The target is a DUF4105 domain-containing protein from Bacteroidota.

Target sequence: MRIALLILQFSFFTCCSANDSLIHFIRLNFLYGSKPAKGYKDIEAKKFGGIKGGHVNIEAGDKVLDFMPGNNPLFPKDKKPSGGFRLNNSIYWDTTNTKWTTVFIPVSVDQFSELQLLFDSLSKHTPYDYAIFGMRCAAASYDVLSMIGLFPEYSNSKNIATHFYPKLLRKKVLKWATENNFTVIEHEGKSSRKWESDKGLL

Starting nanobody binder, numbered sequentially along its chain: QVQLQESGGGLVQAGGSLRLSCAASGNPRSLILMGWYRQAPGKEREFVAAIVWSGSTRYADSVKGRFTISRDNAKNTVYLQMNSLKPEDTAVYYCASRHRTYWGQGTQVTVSS

Co-folded model of the target and the binder:
């Protein structure tokens, strides 16, 4: 249904000049994992976090929503979480020297407004814990996007399994961006590190 | 997984007040973002108000200052206090959660002049 609706809207817009005054953009920012390049192991930090690590956050207006670990337990303690959502004024990583990708996602005025309400609420009351075998940044980001109707709702177990690593959500979003001609901006990382690629492992 | 049950609709004279309730059950994640929508005969369903778990709210321009959305998280219930009602507020009012994913059955509000 959504794909058919988008196809009809695209065809209609190319024929009849669309009014875009009600479109807003949000940004998904994907930090890539890395390890020291050859010859840099003594200078560069070691690799962390599964397959190269990485992160994902959601940016809307001048705010950024991150889902971050606290104690990072093996299993989540959802009634007394140590990790959670944090609302920040900027991206927390080194935006000059890291590989990261930004995807611009068009949303309606209502979706944008709902996301702003969710930014406030989730940062004050985290609904689930961050854990090794639980919600992590990618699954939590997917859940937030589904709350504003951009993706179907998944059960916790399906979401955790499907979006365990940032790369898994990144692949889904980049495919979606290509299919819908969304703007994607890629940022190069410093050459003293070997950065995760979008091809390969998956 | 989410069930939403509205109540409190009815007939009221212009200038009057009504309070709608929405009893909710299901996955707490699906109840973080909740709202009220309405549909007048022959018209599309339109946004009225939204509230998130933390209590922050948003309103359609047509109802600002007259309607108040609130929630009791202990009871999983969302309310819409409607004051200074006008005939153009006549509609079926729907409770919704998780954007437009889950809906209640609706409750009729009729404002007579």
């Amino acid at each position: 249904m959504r794909i058919a609706l988008l196809i009809l809207q695209f065809s209609f817009f190319t024929c009849c000049s669309a009014n875009d005054s009600l479109i807003h953009f949000i940004r998904l920012n994907f930090l890539y994992g890395s390890k020291p390049a050859k010859g840099y192991k003594d200078i560069e930090a070691k690799k962390f976090g599964g397959i190269k690590g990485g992160h994902v956050n959601i940016e809307a207006g001048d705010k950024v929503l991150d889902f971050m670990p606290g104690n990072n337990p093996l299993f989540p303690k959802d009634k007394k979480p140590s990790g959670g959502f944090r609302l920040n004024n900027s991206i927390y990583w080194d935006t000059t020297n890291t590989k990261w990708t930004t995807v611009f996602i068009p949303v309606s005025v209502d979706q944008f407004s709902e996301l702003q309400l969710l930014f406030d609420s989730l940062s004050k009351h985290t609904p689930y814990d961050y854990a090794i075998f639980g919600m992590r940044c990618a699954a939590a980001s997917y859940d937030v996007l589904s709350m504003i109707g951009l993706f179907p709702e998944y059960s916790n177990s399906k979401n955790i399994a499907t979006h365990f690593y940032p790369k898994l959500l990144r692949k889904k979003v980049l495919k979606w961006a290509t299919e819908n001609n969304f703007t994607v901006i890629e940022h190069e990382g410093k050459s003293s590190r070997k950065w995760e690629s979008d091809k390969g492992l998956l | 997984q989410v069930q939403l049950q509205e109540s409190g609709g009815g007939l009221v004279q212009a200038g009057g007040s009504l309070r709608l309730s929405c009893a909710a059950s299901g996955n707490p994640r699906s109840l973080i973002l909740m709202g009220w929508y309405r549909q007048a005969p022959g018209k599309e369903r339109e946004f009225v108000a939204a509230i998130v778990w933390s209590g922050s709210t948003r309103y359609a321009d047509s109802v600002k200052g007259r309607f108040t959305i609130s929630r009791d998280n202990a009871k999983n219930t969302v309310y819409l206090q409607m004051n200074s009602l006008k005939p153009e507020d006549t509609a079926v009012y729907y409770c919704a959660s998780r954007h437009r994913t889950y809906w209640g059955q609706g409750t009729q509000v009729t404002v007579s002049s």

All structures and binding outcomes described here are computed predictions, and none has been measured in an experiment.

V52Y, in the binder's CDR2, is predicted to strongly disfavor binding. Val52 rests against the target's helical residues Leu117 and Ser121, whereas the tyrosine design cannot be placed reliably on the target. The ring may be too large for this spot, and valine stays.

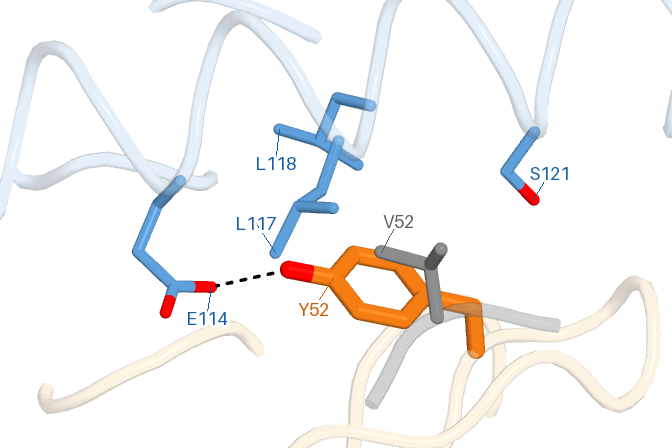
V52Y near target Leu117 and Ser121, with the old side chain in gray, the new one in orange and target residues in blue. Here and below, any dashes link polar atoms that lie close in one sampled model; the discussion ignores those that don't recur across predictions.

H99F, in CDR3, is expected to make the binder less potent than the starting design. Phenylalanine keeps the backbone hydrogen bond to target Met147 and reaches target Asp110 and Gln111, but it cannot reproduce histidine's hydrogen bond to target Glu114. Binder Ser54 also loses its hold on target Ser121. The added packing apparently does not cover these losses, so His99 is retained.

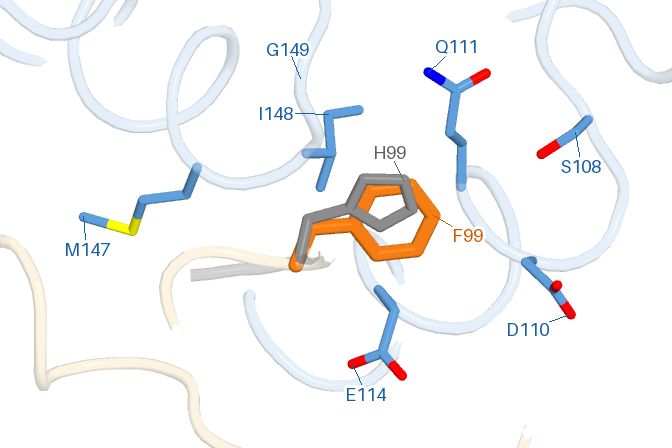
H99F among target Asp110, Gln111, Glu114, Met147 and Ile148.

If R98H is tested, it is predicted to come out far behind the starting design. Arg98 in CDR3 forms salt bridges with target Asp143 and Glu153. Histidine hydrogen-bonds to target Ser146 and Glu153 but makes neither bridge, probably because it is shorter and mostly uncharged. The mutation is dropped.

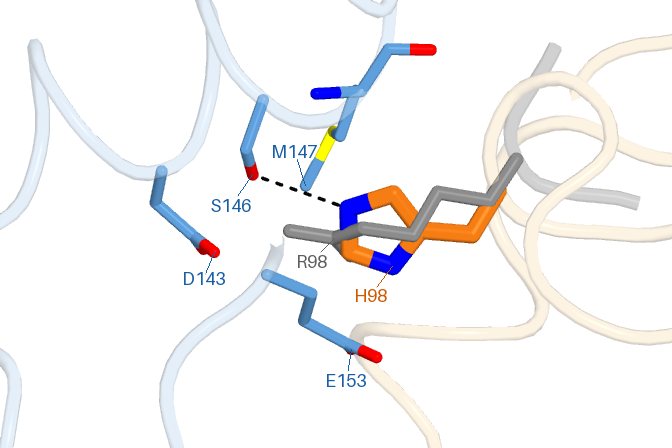
R98H beside target Asp143, Ser146, Met147 and Glu153.

The V52E design's modelled affinity sinks far below that of the starting design. Valine's fit against target Leu117 and Ser121 gives way to a complex with no dependable arrangement. Together with the tyrosine result, this suggests that the position needs a compact, nonpolar side chain, and Val52 is kept.

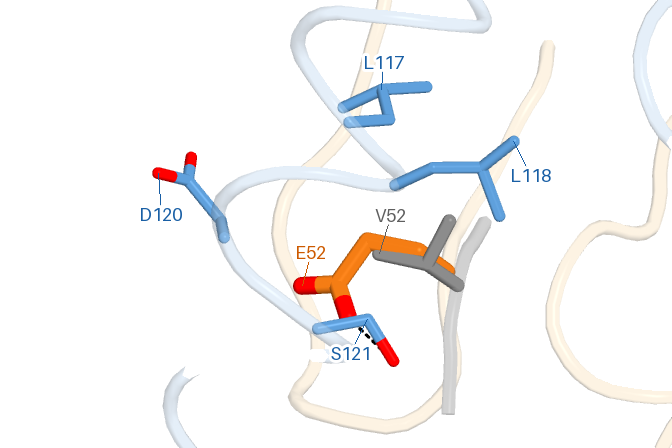
V52E with target Leu117, Leu118, Asp120 and Ser121.

Modelling S54D+S56G in CDR2 suggests better binding, and this becomes the best design so far. Both serines give up hydrogen bonds to target Asp120. Asp54 instead hydrogen-bonds to and lies against target Ser121 and His125, while Gly56 only grazes target Leu117. Elsewhere, binder Arg29 gains a salt bridge to target Asp78, and binder Tyr37 a hydrogen bond to target Glu114. The nanobody may be settling differently, but neither mutation can be credited alone.

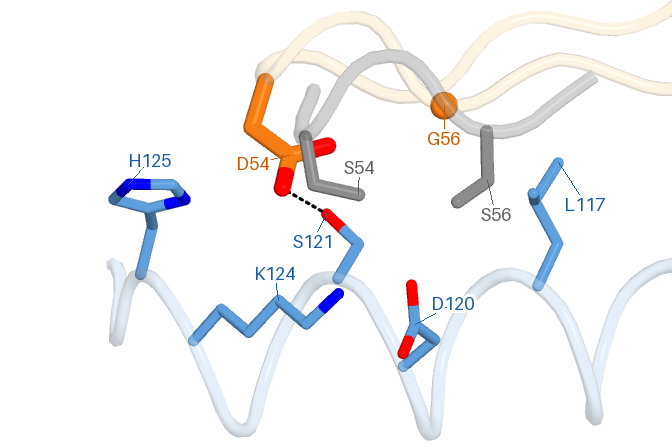
S54D+S56G alongside target Leu117, Asp120, Ser121 and His125.

R29F+R98G, spanning CDR1 and CDR3, heavily disfavors predicted binding and is discarded. Phe29 sits against target Tyr128, Met135 and Asn156, but lacks arginine's salt bridge to target Asp78 and hydrogen bond to Asn156. Gly98 loses the bridges to target Asp143 and Glu153. Removing positive charge that faces an acidic surface is a likely cause, although each mutation's share is unknown.

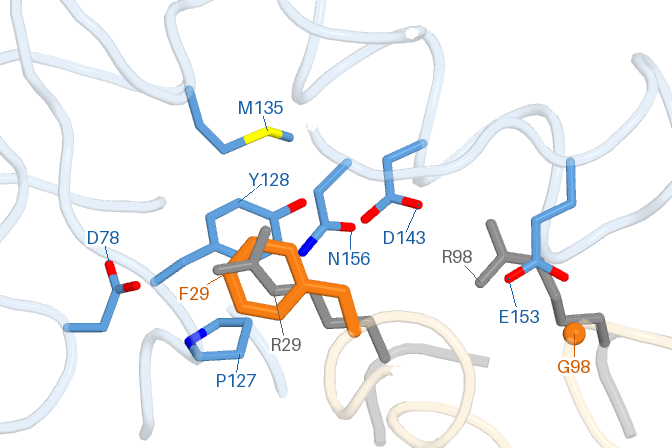
R29F+R98G with target Asp78, Tyr128, Asp143, Glu153 and Asn156.

R98H, now added to S54D+S56G, is expected to leave the binder much less potent than the best design so far. Histidine again hydrogen-bonds to target Ser146 and Glu153 without replacing arginine's salt bridges. The same result in both backgrounds argues that hydrogen bonding cannot substitute for charge and reach here. Arg98 stays.

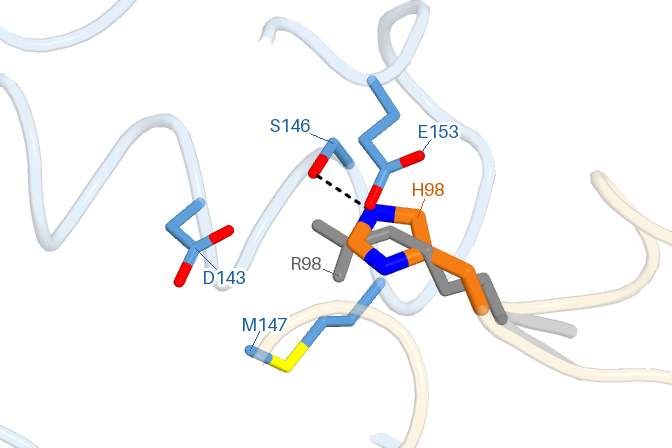
R98H in the S54D+S56G background, near target Asp143, Ser146 and Glu153.

L33N, in CDR1, is predicted to fall far behind the best design so far. Leu33 nestles against target Glu114 and Leu118, and no trustworthy binding geometry emerges with asparagine. A polar amide is probably a poor replacement for this hydrophobic contact, so leucine remains.

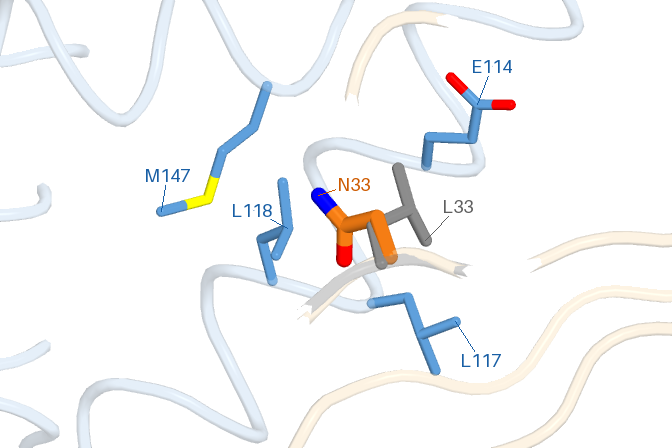
L33N laid onto the earlier design's pose, with target Glu114, Leu117, Leu118 and Met147.

The computed affinity of R29E+G56Y drops far below that of the best design so far. Glu29 still hydrogen-bonds to target Asn156 but loses the salt bridge to target Asp78 and the contact with target Tyr128. Tyr56 adds packing against target Asp120 and Ser121. Charge reversal near Asp78 could be responsible, as could replacing a flexible glycine, and neither mutation is kept.

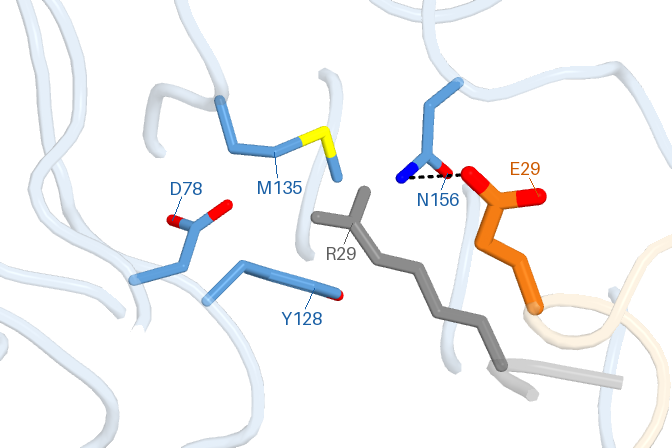
R29E near target Asp78, Tyr128, Met135 and Asn156.

Modelling W53L+G56N in CDR2 points to much poorer binding. Trp53 hydrogen-bonds to target Ser121 and covers the target loop at His125, Thr126 and Pro127, whereas leucine scarcely reaches Ser121. Asn56 makes only glancing contacts, and binder Leu33 parts from target Leu118. Losing the broad indole ring is a plausible cause, though the asparagine may contribute. The pair is set aside.

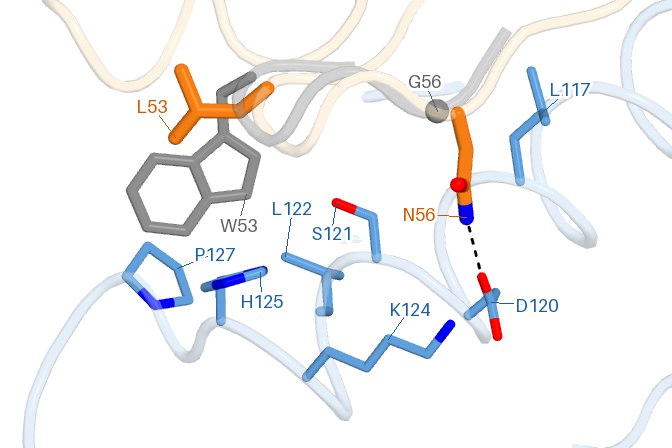
W53L+G56N with target Leu117, Asp120, Ser121, His125 and Pro127.

R98Y is computed to strongly disfavor binding relative to the best design so far. Tyrosine preserves the packing against target Ser146, Met147 and Glu153 and hydrogen-bonds to target Asp143, but forms no salt bridge. Binder Arg29 switches its bridge from target Asp78 to Asp143. Filling the space with a neutral side chain seems insufficient, and Arg98 is again retained.

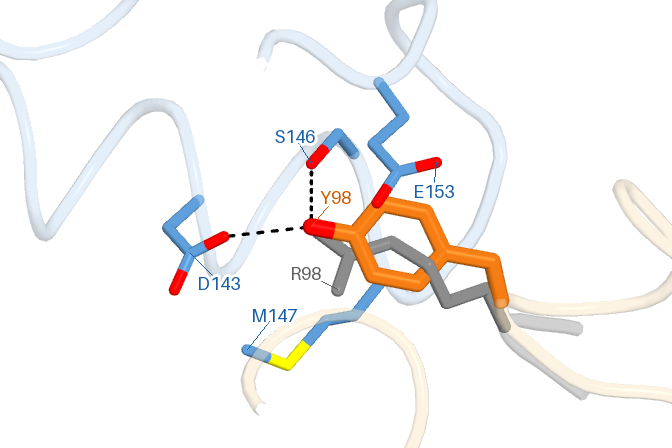
R98Y beside target Asp143, Ser146, Met147 and Glu153.

R58M, in CDR2, is expected to make the binder more potent, and it joins S54D+S56G in the best design so far. Arg58 touches target Ser113 and hydrogen-bonds to its backbone. Methionine gives up that bond but lies along the target helix at Ser113, Glu114 and Leu117, while binder Val52 gains contact with target Leu118. A flexible, nonpolar chain probably suits this spot because it extends the hydrophobic contact around the two leucines.

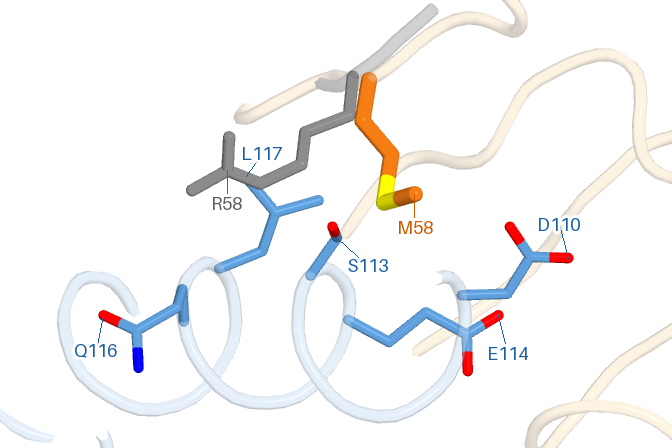
R58M along target Ser113, Glu114 and Leu117.

If A50M+W53Y is tested, it is predicted to land far behind the best design so far. In CDR2, Ala50 hardly meets target Glu114, while methionine presses against Glu114 and Leu117. Tyr53 keeps contact with target His125 and Pro127 and bonds to the His125 backbone, but loses tryptophan's interactions with target Ser121 and Thr126. Binder Phe47 also leaves target Asp110. Crowding at position 50 or the smaller ring at 53 could explain the drop, and neither is carried forward.

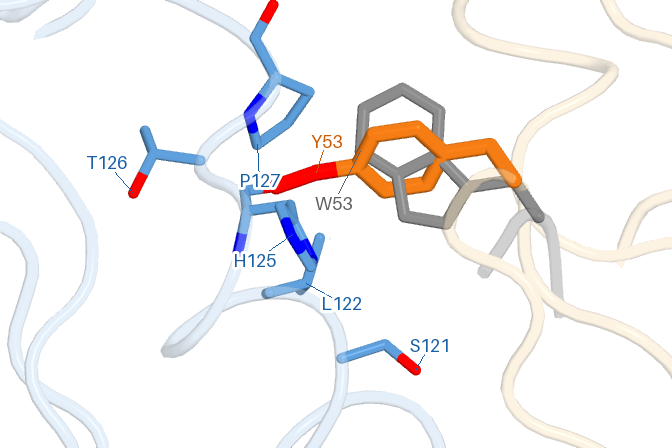
W53Y near target Ser121, His125, Thr126 and Pro127.

The H99R design's modelled affinity falls far below that of the best design so far. Arginine retains the backbone bond to target Met147 and the packing against target Ile148 and Gly149, but loses histidine's contacts with target Gln111 and Glu114. As with phenylalanine, the hydrogen bond to Glu114 disappears, suggesting that this specific interaction matters more than added positive charge. His99 stays.

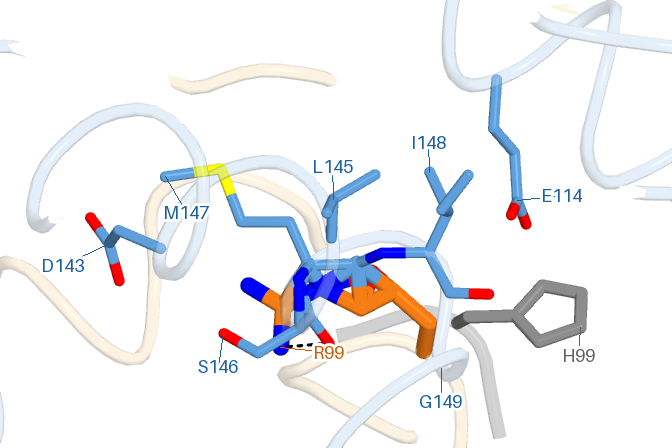
H99R among target Glu114, Met147, Ile148 and Gly149.

Modelling D54S+G56S, which restores the original serines while keeping Met58, suggests poorer binding. Ser56 regains its hydrogen bond to target Asp120, and Ser54 removes a negative charge close to that residue. However, position 54 no longer touches target His125, binder Trp53 loses its bond to target Ser121 and contact with Pro127, and binder Val52 leaves target Leu118. Asp54 and Gly56 may together help their neighbors fit, and both are kept.

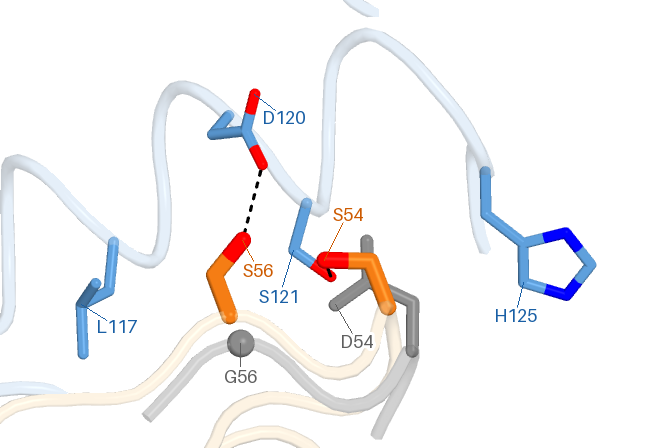
D54S+G56S alongside target Leu117, Asp120, Ser121 and His125.

L33F is predicted to disfavor binding relative to the best design so far. Phenylalanine keeps leucine's contacts with target Glu114 and Leu118 and adds target Met147. Other contacts shift in both directions, with binder Arg29 and Trp53 losing their respective hydrogen bonds to target Asn156 and Ser121. The larger ring may nudge the nanobody out of position, and Leu33 remains.

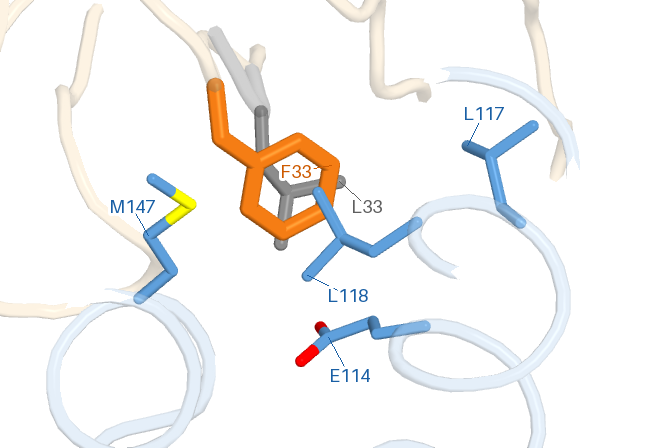
L33F with target Glu114, Leu117, Leu118 and Met147.

The best design overall is S54D+S56G+R58M. It is predicted to bind far better than the starting nanobody, and its interface is modelled with confidence.

Final sequence: QVQLQESGGGLVQAGGSLRLSCAASGNPRSLILMGWYRQAPGKEREFVAAIVWDGGTMYADSVKGRFTISRDNAKNTVYLQMNSLKPEDTAVYYCASRHRTYWGQGTQVTVSS

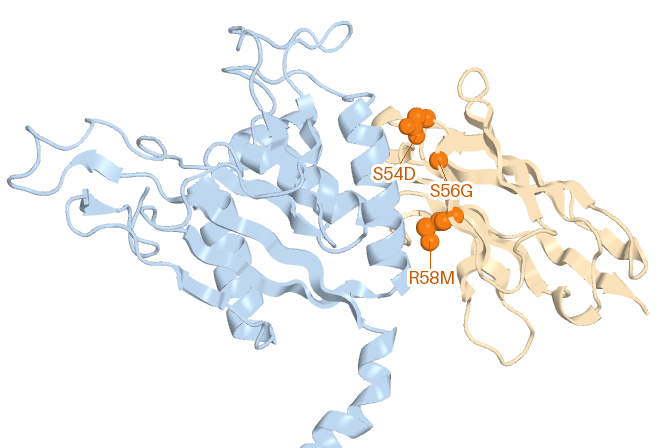
The whole final complex, with the target in pale blue, the binder in pale orange and the S54D+S56G+R58M changes as orange spheres.

The predictions favor a binder that combines specific charge pairing with close nonpolar packing. Binder position 98 needs a long, positive side chain to bridge target Asp143 and Glu153, and position 99 does best with histidine bonded to target Glu114. Binder Arg29 near target Asp78 and Trp53 over the target's His125 loop also look worth keeping, although both were only changed alongside other mutations. Along the target helix bearing Leu117 and Leu118, the models prefer binder Leu33, Val52 and Met58, with Asp54 and Gly56 favored as a pair nearby. They argue against neutral replacements for Arg98, losing the His99 side-chain hydrogen bond, and putting either polar or aromatic side chains at positions 33 and 52.